User: A tryptophan on a target loop lies against both helices of an 86-residue minibinder. The target is a polymerase nucleotidyl transferase domain-containing protein from Ferroplasma sp. Type II.

Target: MPINEEIEIRREKHKRTLNLLNQYATELSRELGNVTFILFGSYARGDFNLWSDIDIIVISDKFKNIRFLDRPYILPELYDEINYADIICWDYMEAQKMLLKPSWKEALKNSITIKDDYKLM

Starting binder: SEKEKRRKKNEKRFKKIEKKNKKEVKKLVKRPVKRKKMGVKEIYGDEKRSEEDNKKDMKRIKEKVKRLNKYYKKIMKEIREKVMRQ

Predicted starting complex, target first:
Amino acid sequence: MPINEEIEIRREKHKRTLNLLNQYATELSRELGNVTFILFGSYARGDFNLWSDIDIIVISDKFKNIRFLDRPYILPELYDEINYADIICWDYMEAQKMLLKPSWKEALKNSITIKDDYKLM
Amino acid sequence: SEKEKRRKKNEKRFKKIEKKNKKEVKKLVKRPVKRKKMGVKEIYGDEKRSEEDNKKDMKRIKEKVKRLNKYYKKIMKEIREKVMRQ
Repeated sequence: MPINEEIEIRREKHKRTLNLLNQYATELSRELGNVTFILFGSYARGDFNLWSDIDIIVISDKFKNIRFLDRPYILPELYDEINYADIICWDYMEAQKMLLKPSWKEALKNSITIKDDYKLM
Repeated sequence: SEKEKRRKKNEKRFKKIEKKNKKEVKKLVKRPVKRKKMGVKEIYGDEKRSEEDNKKDMKRIKEKVKRLNKYYKKIMKEIREKVMRQ
């Protein structure tokens, strides 16, 4: 069972992480133009531990013609204050296909859409 | 003194927290990336991996560990401050 100090810090870091991700969405828009930016997984549900990766999806047509594994490297760096983010990057057409899949519908059930220029959520 | 007794108690409490969290962080470093299954496989199937892709994965793992260690130190400092203030 986590200790009270850990619970308090976890809640503070959750709130801080959400604020920083909103701020990061502005940087994403500057770099990419239109963007859809989604937080999912344990951070979106609020049931993460202090050491959990941050699960995010970035959707942008800037990813077209870039190999899937190379896509996260074109993004601005996340702030040093938050933990490592596992970033999934889709172009618009890929996102349309993936968001219709039952597996992704379930994974995104409690997601938080931070920005949605493509009106996909 | 009561202050010294309390400080000693808080230090023992912090060390217990530190030991638990060090174990948790070790587990996360060894855990495979679950998201690759959903994202990569669904877009690319069983994507054929080049030697360049393997190098990039190694680089990402190193960056993840480096960032986690930096984050861990920061969080443990914050926890220590809260615990020692009790």

How should I read changes to this binder?

Model: Structures and binding effects alike are computed estimates, not measurements. Each step is compared with the current lead, initially the starting binder.

User: Any binding benefit from V25I+L68Y+I79V?

Model: None, a large predicted liability. Binder Y68 adds hydrogen bonds to target W51 and D53, but contacts with target K13 disappear. No single substitution can be blamed.

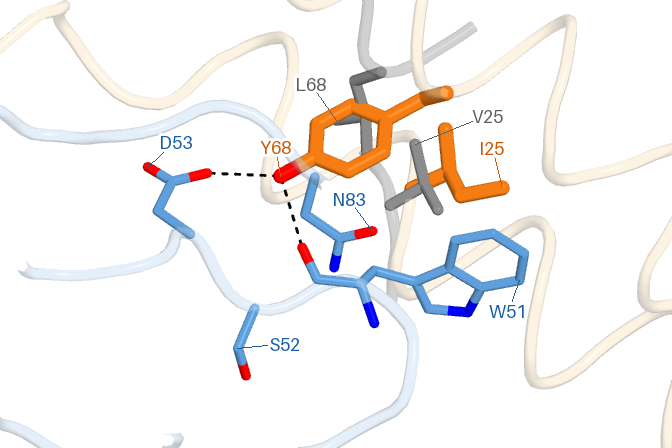
L68Y and V25I (old side chains gray, new orange) beside target W51 and D53 (blue). Here and below, any dashes link polar atoms that lie close in one sampled model; only those that persist from model to model count as bonds in the text.

User: Would the binder hold more firmly with K36L?

Model: Yes, more firmly in the prediction, and it becomes the current lead. In the first helix, a lysine without a steady partner gives way to a leucine against target L69, and the binder shifts. Pairing two nonpolar side chains probably helps.

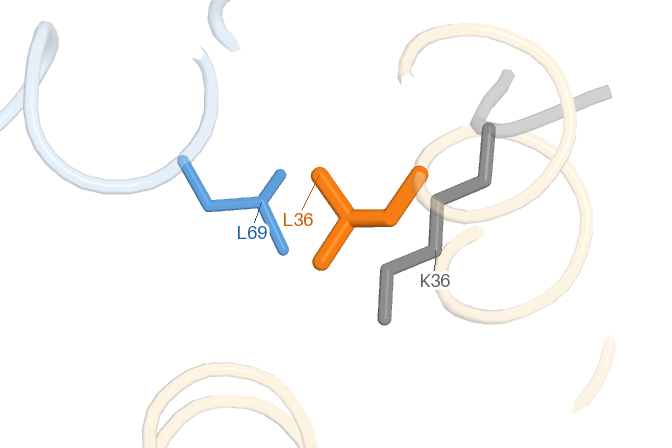
K36L beside target L69.

User: Say we add E42D+K64S+K82H. Gain, loss or no real change?

Model: No real change is predicted, although the binder gives up a hydrogen bond to target W104 and salt bridges to target D86 and E8.

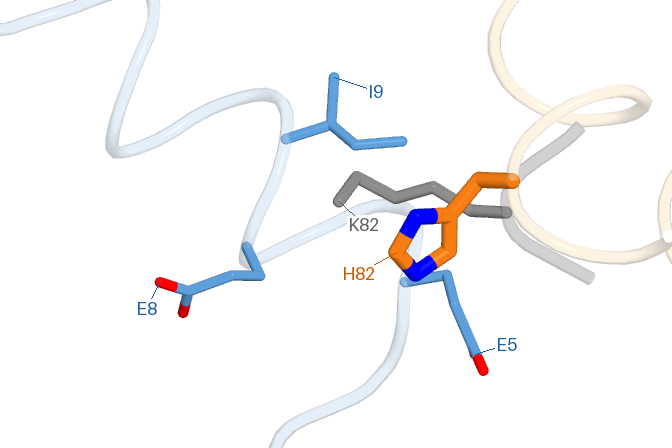
K82H beside target E5, E8 and I9.

User: Imagine the current lead with V25Y+R35A+D57P. How would affinity compare?

Model: Predicted affinity is much lower. Binder R35's salt bridges to target D55 and D86 vanish, as does binder D57's to target R67, and the binder moves. Proline may also strain the second helix.

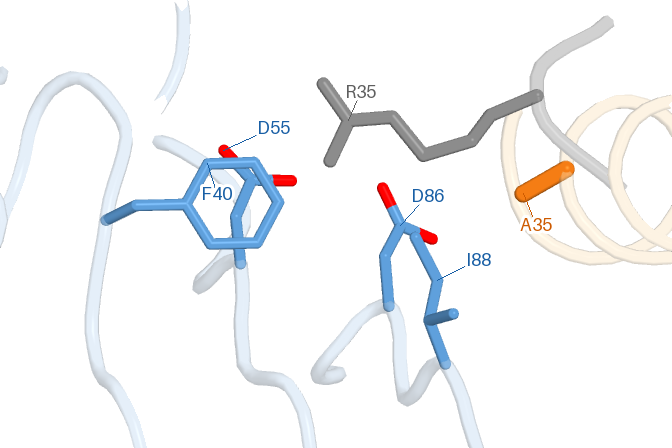
R35A beside target F40, D55, D86 and I88.

User: Up, down or flat after L28Y?

Model: Predicted binding is flat. Tyrosine keeps leucine's contact with target W51 and adds a hydrogen bond to target N49, without evident reward.

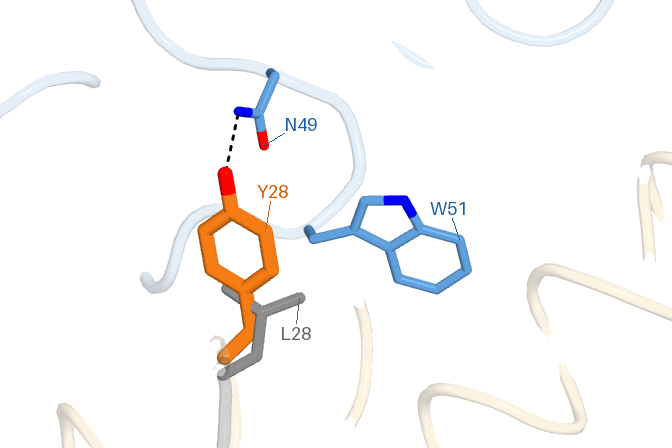
L28Y beside target N49 and W51.

User: Any benefit from D53N?

Model: No predicted benefit or harm. The binder's backbone still bonds to target R67, and asparagine adds another hydrogen bond to it.

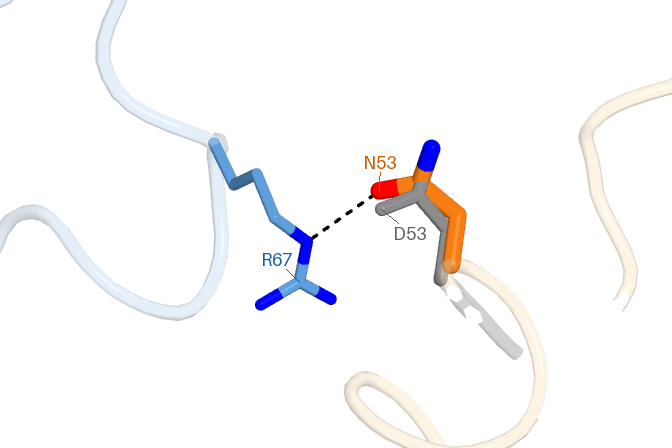
D53N beside target R67.

User: Would E24I+E42Q+D53H give a firmer hold?

Model: No, a far weaker one is predicted. The original residues meet target W51, M98, W104 and R67, but the variant cannot be placed reliably, so its contacts offer no explanation.

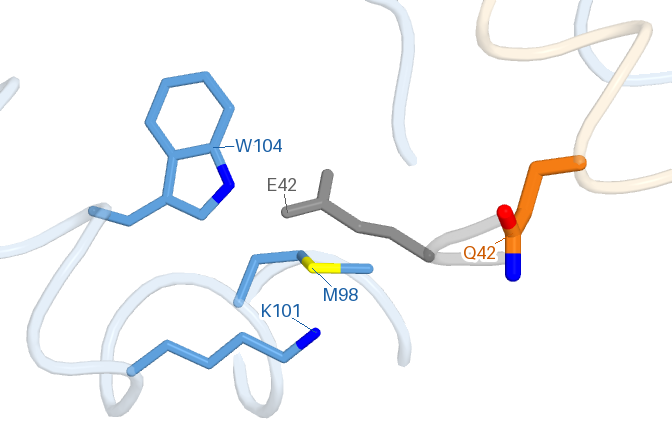
E42Q, laid onto the earlier pose, beside target M98, K101 and W104.

User: Say we introduce V40I+Y44N+E78H. Gain or loss?

Model: No real change in modelled binding. Binder position 40 stays against target L69, position 44 lets go of target F68, and position 78 trades a salt bridge with target K13 for contact with target I9.

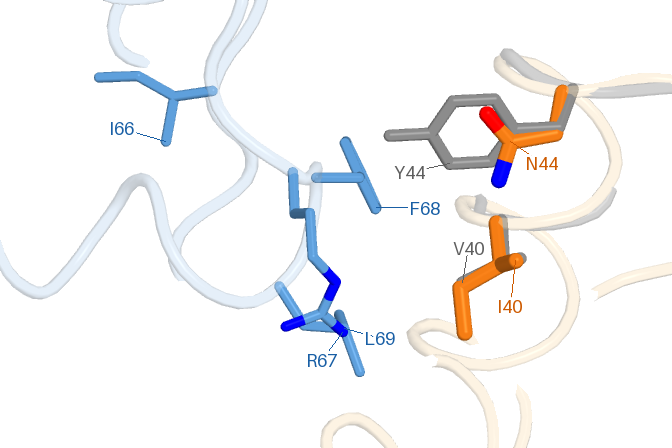
V40I and Y44N beside target F68 and L69.

User: Imagine only G39A differs. How does affinity compare?

Model: Computed affinity is comparable. Alanine rests against target F68, which glycine only grazes, but the added methyl makes little difference.

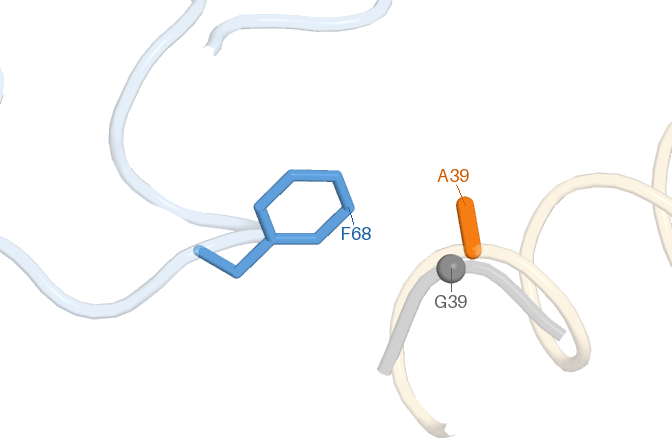
G39A beside target F68.

User: Is binding up, down or flat with E63D?

Model: Flat, as modelled. The shorter acid loses its hydrogen bond to target Y73, suggesting that bond is dispensable.

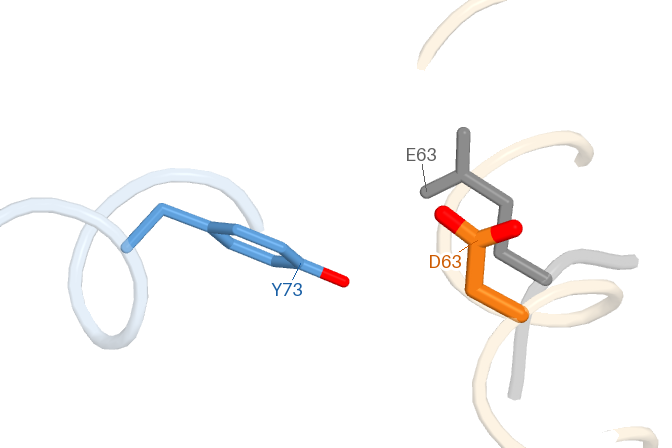
E63D beside target Y73.

User: Does R49Q bring any benefit?

Model: Neither benefit nor harm is expected. It removes a positive charge in the binder's loop near target R67, so any repulsion there seems mild.

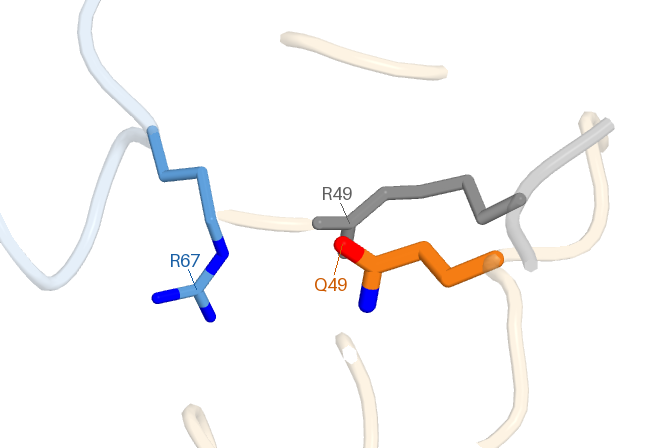
R49Q beside target R67.

User: Would the binder hold tighter with R35L?

Model: No, less tightly in the prediction. Leucine still touches target I88 but cannot form arginine's salt bridges to target D55 and D86. This lone substitution suggests the acidic patch favors a positive partner, consistent with the alanine-containing variant.

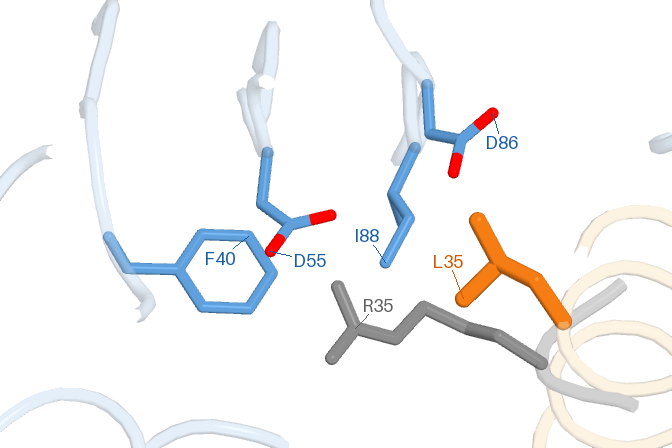
R35L beside target D55, D86 and I88.

User: Say we build in K20R+P32M+I79L. Gain, loss or neither?

Model: A predicted gain, making this the current lead. Binder R20 keeps the hydrogen bond to target M1's backbone and adds a salt bridge to target E6. Binder M32 lies against target D86, which proline only brushes, and may steady the first helix. Binder position 79 keeps target E6 and I9 while exchanging L50 and W51 for E5. The credit cannot be divided.

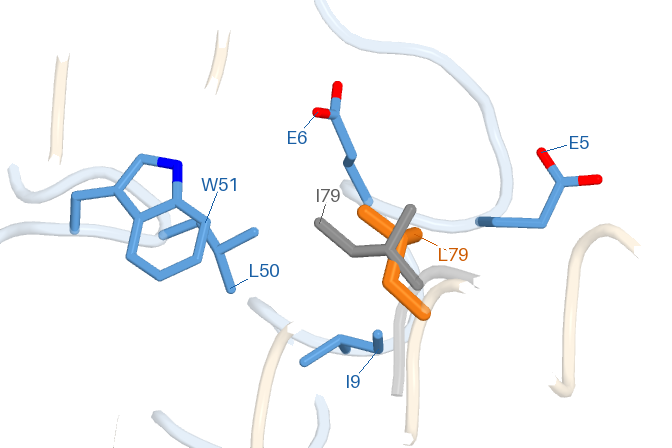
I79L beside target E5, E6, I9, L50 and W51.

User: Picture that lead with R31K+R60H+K82L. How does affinity compare?

Model: Expected affinity is lower. Binder position 60 loses its salt bridge to target D70, and position 82 loses those to target E8 and E12. Position 31 has no steady partner either way.

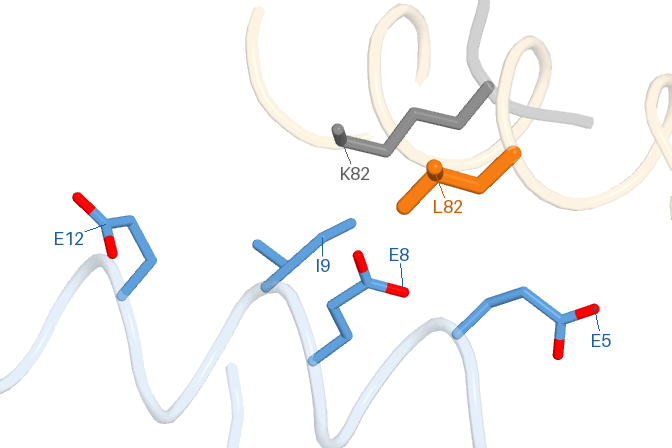
K82L beside target E5, E8, I9 and E12.

User: Up, down or flat after L28Y+E42W+V83N?

Model: Predicted binding is sharply down. The binder shifts, with position 28 leaving target W51, position 42 leaving target M98 and W104, and position 83 slipping from target E5. L28Y alone is neutral in the earlier lead, so the other substitutions or the combination are likelier causes.

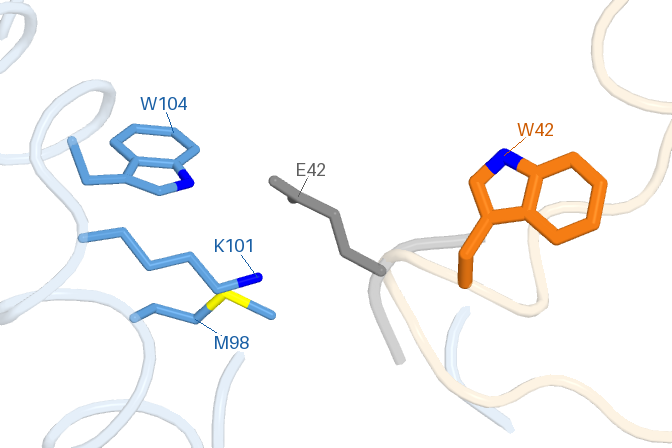
E42W beside target M98, K101 and W104.

User: Any benefit from N21V+L28F+L68W?

Model: No benefit, no harm, by prediction. All three new side chains touch target W51, but binder N21's hydrogen bonds to target E6 and W51 are gone. Added nonpolar contact may offset that loss.

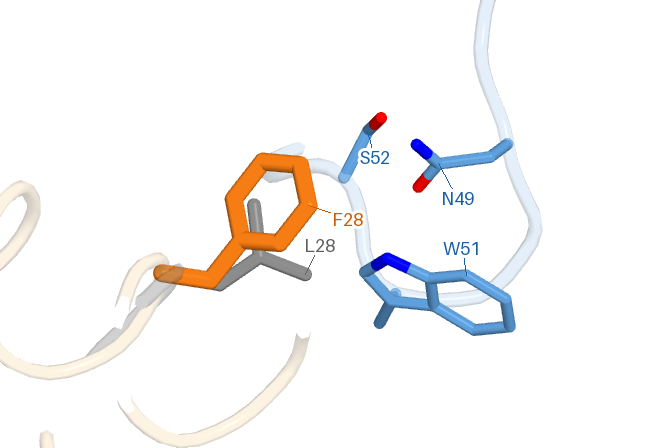
L28F beside target W51 and S52.

User: Would I43W+D53W+E78F hold the target more firmly?

Model: No, far less firmly as modelled. Binder position 43 loses target F68 and E94, position 53 leaves target R67 for Y73, and position 78 stays on target I9. The binder moves, perhaps to accommodate the bulky rings.

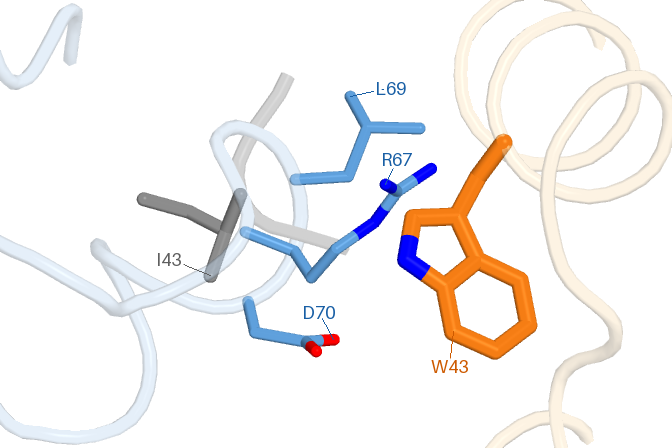
I43W, with the old binder laid onto the new pose, beside target R67, L69 and D70.

User: Say we make R60H alone. Gain or loss?

Model: A predicted loss. Histidine keeps contact with target L69 and Y73, even hydrogen bonding to the latter, but lacks arginine's salt bridge to target D70. That charge pair probably matters, and its absence could also explain the earlier step containing R60H.

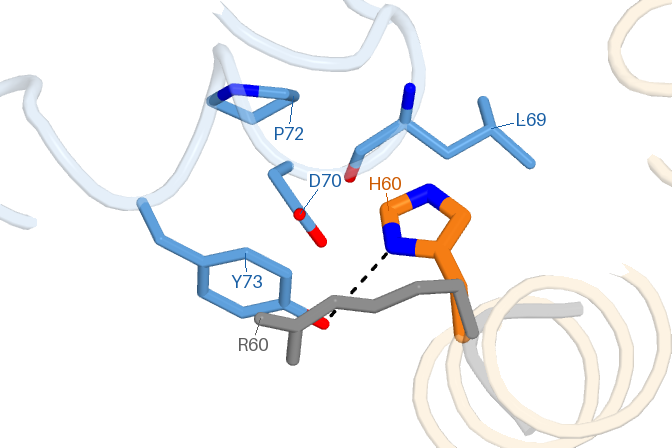
R60H beside target L69, D70 and Y73.

User: Which design is best overall?

Model: The one carrying K20R+P32M+K36L+I79L, predicted to bind far better than the start, with a confidently modelled interface.

Final binder: SEKEKRRKKNEKRFKKIEKRNKKEVKKLVKRMVKRLKMGVKEIYGDEKRSEEDNKKDMKRIKEKVKRLNKYYKKIMKELREKVMRQ

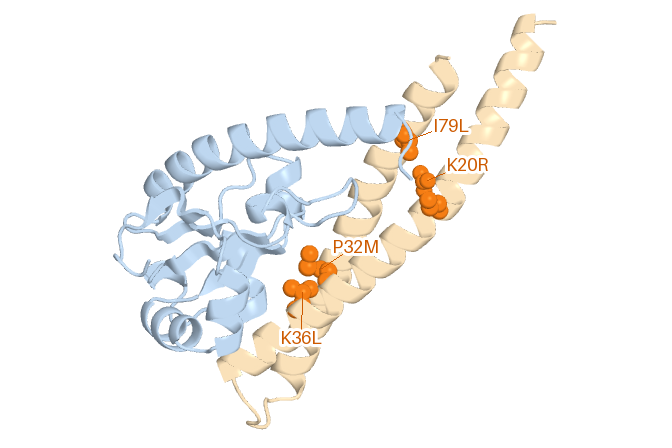
The final complex, with the target pale blue, the binder pale orange and changed side chains as orange spheres.

User: What does this target want from a binder?

Model: The predictions favor a nonpolar side chain at binder position 36 against target L69, and arginines at binder positions 35 and 60, facing target D55 and D86, and D70, respectively. Single substitutions support each of these. Binder R20, M32 and L79 are favored as a set.

Target W51 sits among largely nonpolar binder residues, including V25, L28, Y72, I75 and M76, and variants with larger rings around it bring no predicted gain. Binder positions 39, 49 and 63 tolerate modest changes. The predictions argue against removing the charge at binder position 35 or 60 and, less certainly because they come in combinations, against proline at 57 or tryptophan at 42, 43 or 53.